Minibinder mutations against a Pseudomonas carboxypeptidase regulatory-like domain-containing protein

The target was a carboxypeptidase regulatory-like domain-containing protein from Pseudomonas.

Target sequence, possibly one domain of the protein: MNRVFSLVLATLALAASTQVTAHGLYCQCQAIGGEQIRCNGGMSDGTALPGATLDVVGYDDNTLLAGKLGDDSSFTFARPDGGFYVLLELGPGHTVEIDHKDIR

Starting minibinder: NHLTPKEILDLAFDLLVEMAKNAKSEEEAREVFEEIEELMEFVKSQKMFALLKRMKKKLKKAFKKEHKEFVEKILKKFA

In silico complex, binder last:
């Protein structure tokens, strides 16, 4: 059992670590002053994603803010207190999460 | 035509859940739940928060009565 799990997990980890695509989903968030955060999302080939779901989710898994990318493929929100992450989602397994600790 | 890393981890999780359901003893089930916990810790360490939330939901749905002590321990750890 452990050897089978180790081989499966190693294969999955190797595949995950070697996956390099030029056309992936991305999200970039930065602090913009006034306790606000602006996130820009899209496909790495430059395709904008207006209307794509962008949620702000607390570490307790509660949605703090249900949002979406605007026509400029961005969304701006007030920085929540406490632990949170930003979730850009097109579907299961097609997500980008930005931890609040990584937002400068 | 390939699965994303998050989809691969989700499939591995589903396999482990099925193995726990088919465990022949509490000791075998405990070993599988330890692997589930290790996978969830890896997912958390990679900041895959949406996938971790999905895994927690799957555990709750799959084991409403059976293995409740193992499941509650894991859910408390990742609360």
């Amino acid at each position: 059992m452990n050897r089978v799990f180790s081989l499966v997990l190693a294969t999955l980890a190797l595949a995950a670590s070697t996956q390099v695509t030029a056309h992936g989903l991305y999200c970039q968030c930065q602090a913009i002053g006034g306790e606000q955060i602006r996130c820009n999302g899209g496909m790495s080939d430059g395709t904008a994603l207006p209307g794509a779901t962008l949620d702000v989710v607390g570490y307790d898994d509660n949605t703090l803010l249900a949002g979406k990318l605007g026509d400029d493929s961005s969304f701006t929100f007030a920085r929540p207190d406490g632990g949170f992450y930003v979730l850009l989602e097109l579907g299961p397994g097609h997500t980008v999460e930005i931890d609040h600790k990584d937002i400068r | 035509n390939h699965l994303t890393p998050k989809e691969i981890l989700d499939l591995a999780f589903d396999l482990l859940v099925e193995m726990a359901k088919n465990a022949k003893s509490e000791e075998e089930a405990r070993e599988v739940f330890e692997e589930i916990e290790e996978l969830m810790e890896f997912v958390k360490s990679q900041k895959m928060f949406a996938l971790l939330k999905r895994m927690k939901k799957k555990l709750k749905k799959a084991f409403k009565k059976e293995h409740k002590e193992f499941v509650e321990k894991i859910l408390k750890k990742f609360a």

All structures and binding effects here came from computation rather than measurement.

Step 1 changed binder lysine 47 to asparagine, methionine 48 to histidine and phenylalanine 49 to tryptophan, which greatly weakened predicted binding. In the loop before helix 3, Lys47 had formed salt bridges with target Asp99 and Asp102, while Met48 only grazed target Glu97. Phe49, on that helix, had rested against target Tyr59, Tyr85, Glu97 and Asp99. The variant could not be placed reliably, perhaps owing to lost charge or added bulk, and the starting design remained the incumbent.

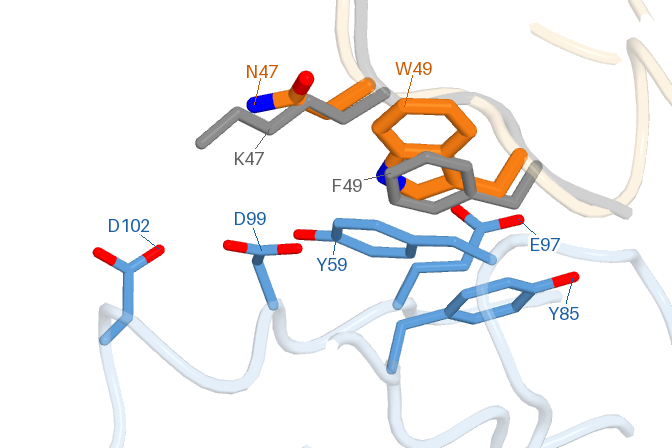
Phenylalanine 49 to tryptophan and lysine 47 to asparagine (old side chains gray, new orange), with target Tyr59, Tyr85, Glu97, Asp99 and Asp102 in blue. These views use one predicted model apiece and draw its polar contacts as dashes; a bond that most other predictions lack is treated as absent in the text.

In step 2, the valine 32 to leucine variant was predicted to be about as good a binder as the incumbent. Neither side chain at this helix 2 position made lasting contact with the target, and valine stayed.

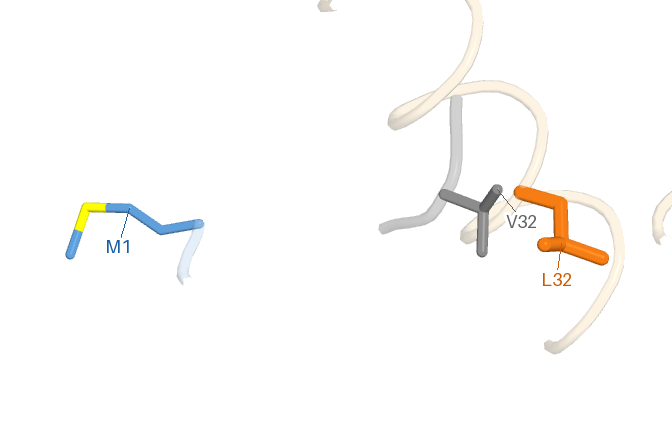
Valine 32 to leucine, with target Met1.

The lysine 44 to phenylalanine variant of step 3 was expected to bind worse and was dropped. Binder Lys44, in helix 2, had no stable target partner in the incumbent, and the variant's placement was uncertain, so the contacts left the decline unexplained.

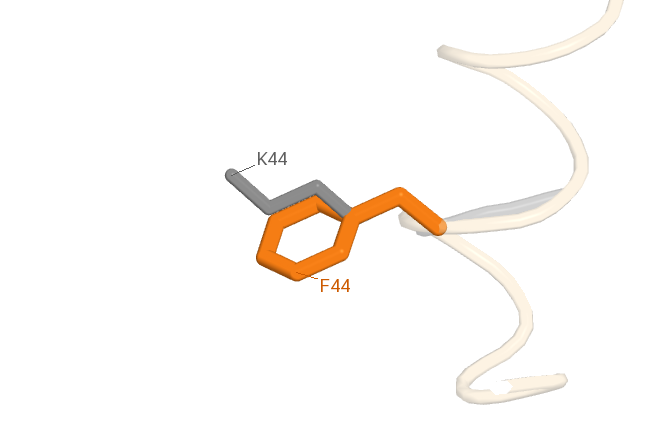
Lysine 44 to phenylalanine, with the variant laid onto the earlier design's pose.

Upon mutation of serine 45 to glutamate, alanine 50 to glutamine and lysine 61 to glutamate in step 4, the complex was predicted to form more readily. In helix 3, Gln50 kept alanine's contact with target Leu87 and its backbone hydrogen bond to target Glu97. The longer, polar side chain also lay against Glu97 and hydrogen-bonded to target Tyr85. Binder positions 45 and 61 had no steady target contacts before or after, making Gln50 a plausible but unisolated contributor. The binder shifted, losing hydrogen bonds from its Thr4 and Lys6 to target Gly93 and Thr95, respectively. All three mutations were carried forward.

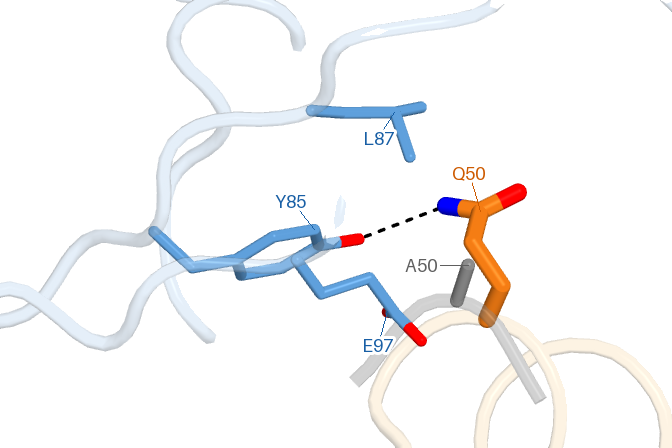
Alanine 50 to glutamine, with target Tyr85, Leu87 and Glu97.

Step 5 changed glutamate 35 to methionine, leucine 39 to valine and lysine 47 to arginine, which sharply weakened predicted binding. On helix 2, Glu35 had touched target Val4 and Leu39 had brushed target Val8. Arginine preserved the charge that Lys47 offered the target's aspartates, yet no dependable complex emerged. That charge was apparently insufficient in this combination, which was discarded.

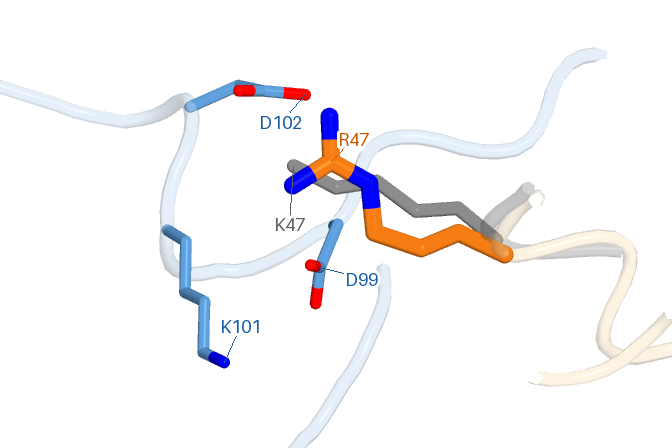
Lysine 47 to arginine, with target Asp99, Lys101 and Asp102.

In step 6, the variant with histidine 2 to leucine, glutamate 35 to phenylalanine and lysine 53 to tyrosine was a worse predicted binder than the incumbent. It sat differently on the target. Leu2 lost histidine's contact with target Thr18, and position 35 moved from target Val4 to Met1. Position 53 left target Asp61 to lie against target Tyr59 and Tyr85, hydrogen-bonding to the former. The new aromatic contacts brought no net gain, and none of the mutations was kept.

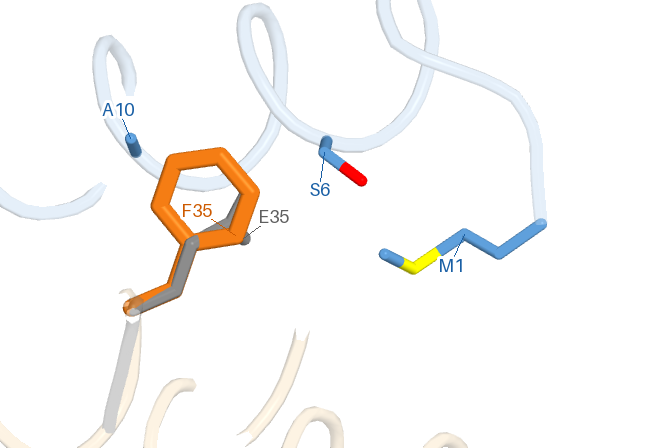
Glutamate 35 to phenylalanine, with target Met1, Ser6 and Ala10 and the old binder laid onto the new pose.

The step 7 variant, with glutamate 38 to phenylalanine, glutamine 50 to histidine and alanine 79 to leucine, was expected to bind worse and was set aside. Binder position 38 engaged nothing steadily either way, and the terminal residue 79 lost its faint contact with target Tyr59 and Asp60. His50 kept only the contacts alanine had made there, and as the binder shifted, the hydrogen bonds of its Thr4 and Lys6 returned. This partial reversal of step 4 suggested that reaching target Tyr85 mattered more than those bonds.

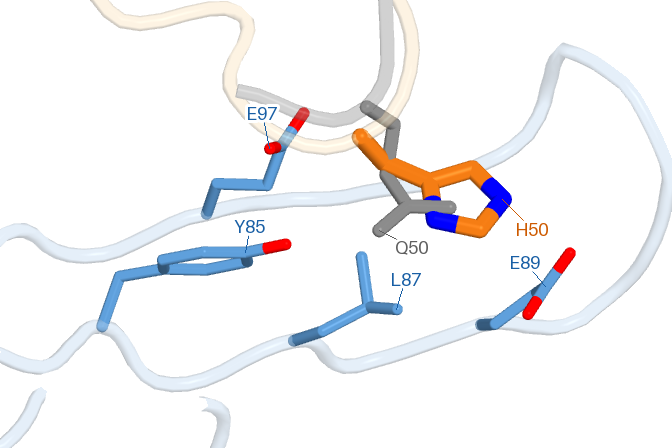
Glutamine 50 to histidine, with target Tyr85, Leu87, Glu89 and Glu97.

Upon mutation of histidine 2 to asparagine, proline 5 to methionine and lysine 47 to tyrosine in step 8, the complex was predicted to form far less readily. Binder His2 had touched target Thr18, and Pro5 had skimmed target Leu12. No reliable arrangement was found, possibly because neutral tyrosine could not replace the salt bridges from Lys47 to target Asp99 and Asp102. The incumbent stood.

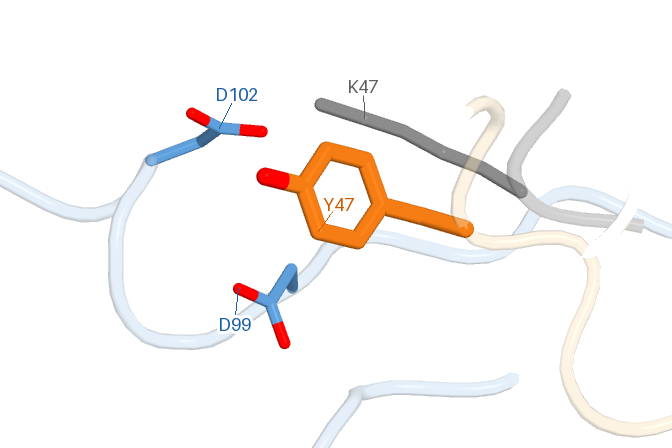
Lysine 47 to tyrosine, with target Asp99 and Asp102.

Step 9 changed methionine 19 to glutamate, arginine 54 to alanine and lysine 57 to glutamine, which strengthened predicted binding. None of the old residues had a steady target contact in the incumbent. The binder shifted, and Glu19 in helix 1 settled against target Met1 and hydrogen-bonded to its backbone, while positions 54 and 57 in helix 3 stayed unengaged. Each mutation also made the binder's net charge more negative, so the gain could not be assigned to the new bond. This variant became the incumbent.

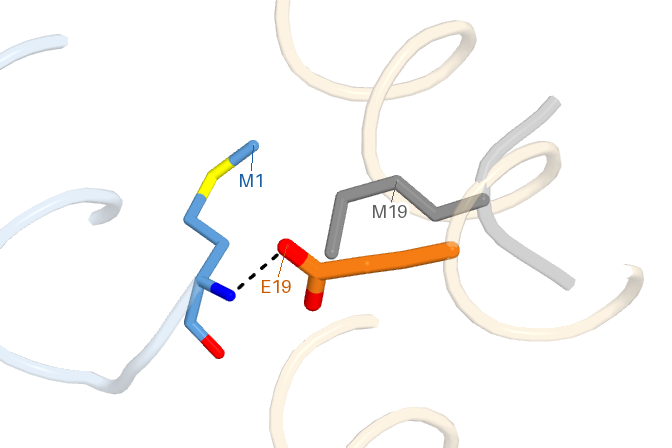
Methionine 19 to glutamate, with target Met1.

In step 10, the phenylalanine 49 to arginine variant was a far worse predicted binder than the incumbent and was rejected. It had no well-defined position on the target. A positive charge might have seemed suited to target Glu97 and Asp99, but the site, which included target Tyr59 and Tyr85, apparently preferred a nonpolar ring.

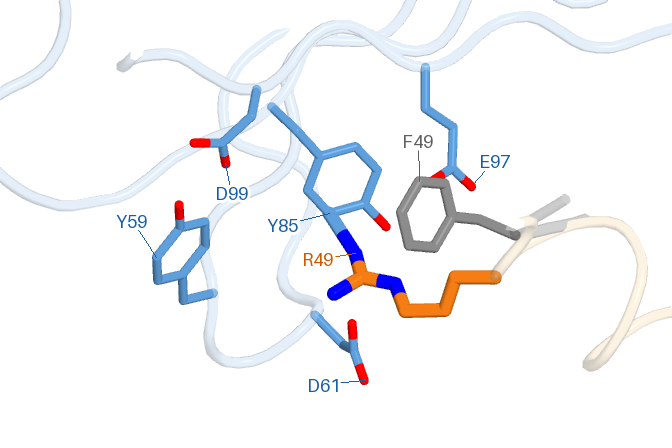
Phenylalanine 49 to arginine, with target Tyr59, Asp61, Tyr85, Glu97 and Asp99.

The step 11 variant, with alanine 12 to leucine, lysine 53 to tyrosine and alanine 79 to leucine, was expected to bind much worse. Binder Ala12 in helix 1 had just reached target Leu9, Ala79 had grazed target Tyr59 and Asp60, and Lys53 had lain against target Asp61. Extra bulk or the loss of a positive charge beside that acidic loop may have hurt, but there was no trustworthy complex to inspect. The incumbent was retained.

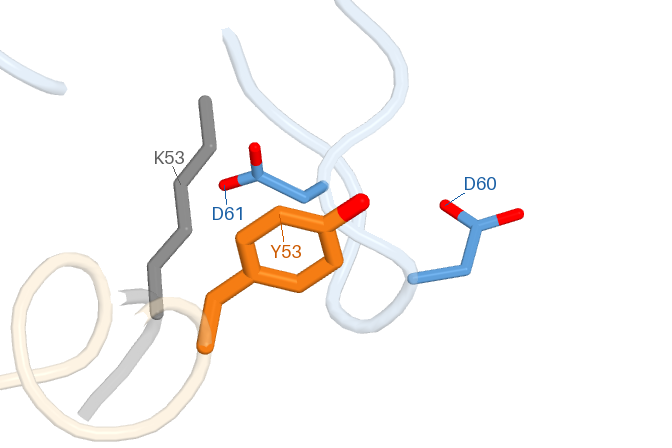
Lysine 53 to tyrosine, with target Asp60 and Asp61.

Upon mutation of glutamate 19 to proline in step 12, the complex was predicted to form more readily, and proline was carried forward. Pro19 gave up the packing and hydrogen bond with target Met1 and found no replacement, so those contacts were dispensable. Proline usually disrupts helices, and the contacts did not explain its benefit here.

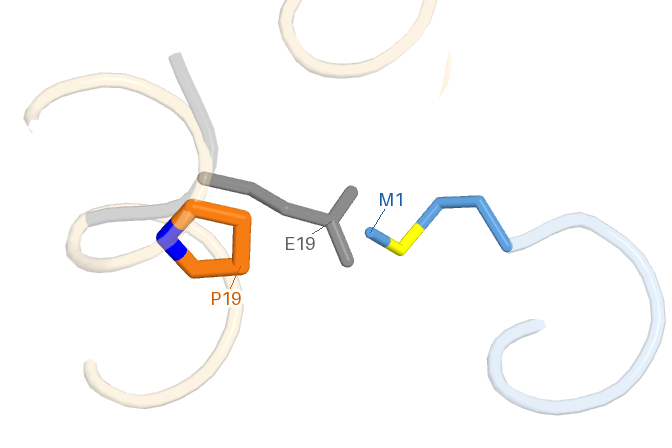
Glutamate 19 to proline, with target Met1.

Step 13 changed glutamate 35 to methionine, phenylalanine 42 to asparagine and phenylalanine 49 to isoleucine, which severely weakened predicted binding. On helix 2, Glu35 had touched target Met1, and Phe42 had covered Leu9 and Leu12 on a target helix. Polar asparagine probably suited those leucines poorly, and isoleucine lacked the flat ring that had met the target's tyrosines. The variant found no convincing fit and was dropped.

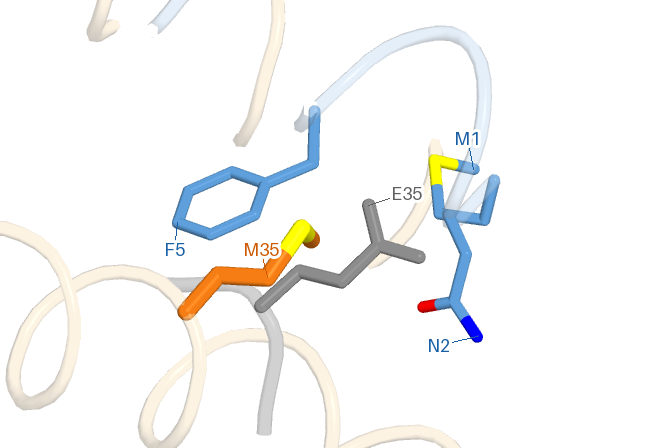
Glutamate 35 to methionine, with target Met1, Asn2 and Phe5 and the variant laid onto the earlier design's pose.

In step 14, the phenylalanine 49 to tyrosine variant was a far worse predicted binder than the incumbent. Tyr49 gained hydrogen bonds to target Tyr59 and Asp99 but stopped packing against target Glu97. The binder shifted, its Pro5 meeting target Ser17 and its Glu38 forming a salt bridge with target Arg3, while its Lys44 and Lys56 lost their hold on Tyr59. Accommodating a single hydroxyl seemingly cost more than the new bonds repaid, and phenylalanine stayed.

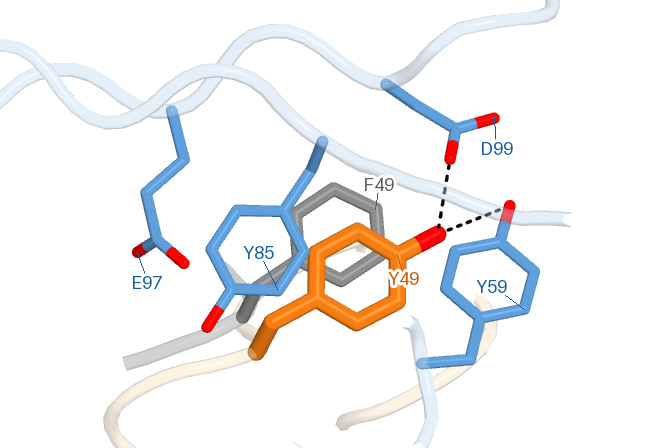
Phenylalanine 49 to tyrosine, with target Tyr59, Tyr85, Glu97 and Asp99.

The step 15 variant, with proline 5 to tyrosine, glutamate 38 to alanine and phenylalanine 49 to arginine, was expected to bind far worse and was discarded. Binder Pro5 had lightly touched target Leu12 and Ala15, and Glu38 had leaned on target Phe5. The variant could not be positioned with confidence, a result that Arg49 alone had produced in step 10.

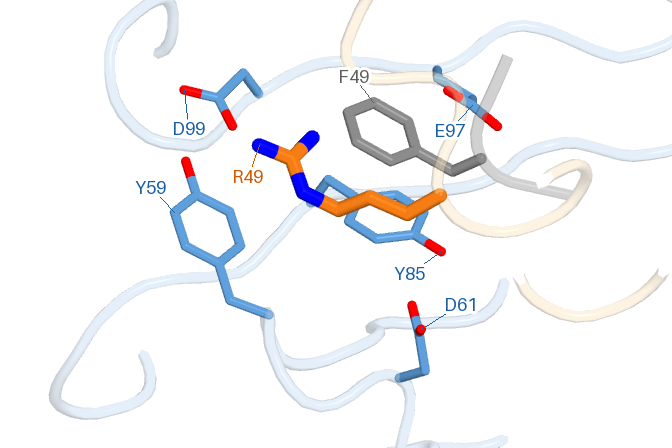
Phenylalanine 49 to arginine, shown with target Tyr59, Asp61, Tyr85, Glu97 and Asp99.

Upon mutation of glutamate 37 to alanine in step 16, the complex was predicted to form about as readily as before. This helix 2 position had no persistent target contact with either side chain, and the incumbent was unchanged.

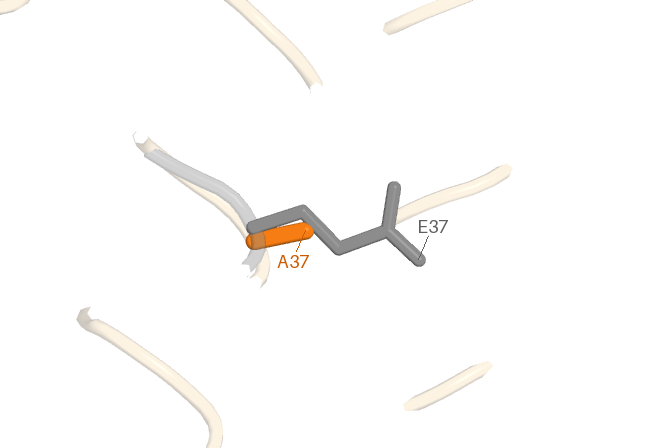
Glutamate 37 to alanine, with no target residue near enough to draw.

The best design came from step 12 and was predicted to bind far better than the start, with a confidently modelled interface. It carried the new residues Pro19, Glu45, Gln50, Ala54, Gln57 and Glu61.

Final sequence: NHLTPKEILDLAFDLLVEPAKNAKSEEEAREVFEEIEELMEFVKEQKMFQLLKAMKQKLKEAFKKEHKEFVEKILKKFA

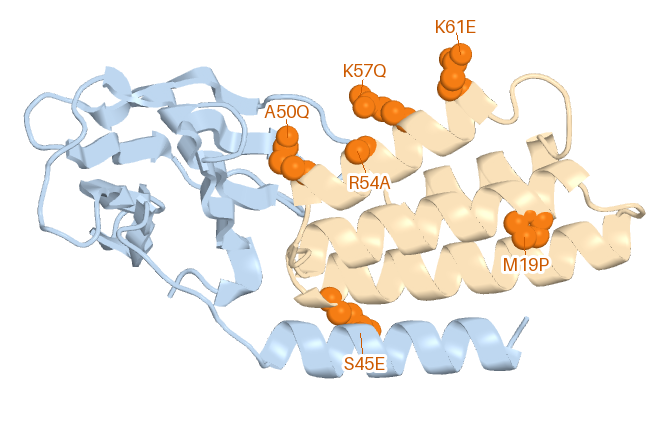
The whole final complex, with the target pale blue, the binder pale orange and side chains that differ from the start as orange spheres.

Against the target's strands, the predictions favored phenylalanine at binder position 49, beside target Tyr59, Tyr85, Glu97 and Asp99, and glutamine at 50, reaching Tyr85. They also favored designs with binder lysines facing target acids: Lys47 at Asp99 and Asp102, Lys53 and Lys56 at Asp61, and Lys6 at Glu97. Nonpolar binder residues Leu9, Leu39 and Phe42 covered the target's helical Phe5, Leu9 and Leu12.

Single mutations supported Phe49, Pro19 and Lys44, which ended up against target Tyr59, while the other preferences rested on combined mutations or contacts alone. The predictions argued against replacing Phe49, even with tyrosine, against combinations that removed Lys47, Lys53 or Phe42, and against accepting new hydrogen bonds at the expense of the fit around position 49.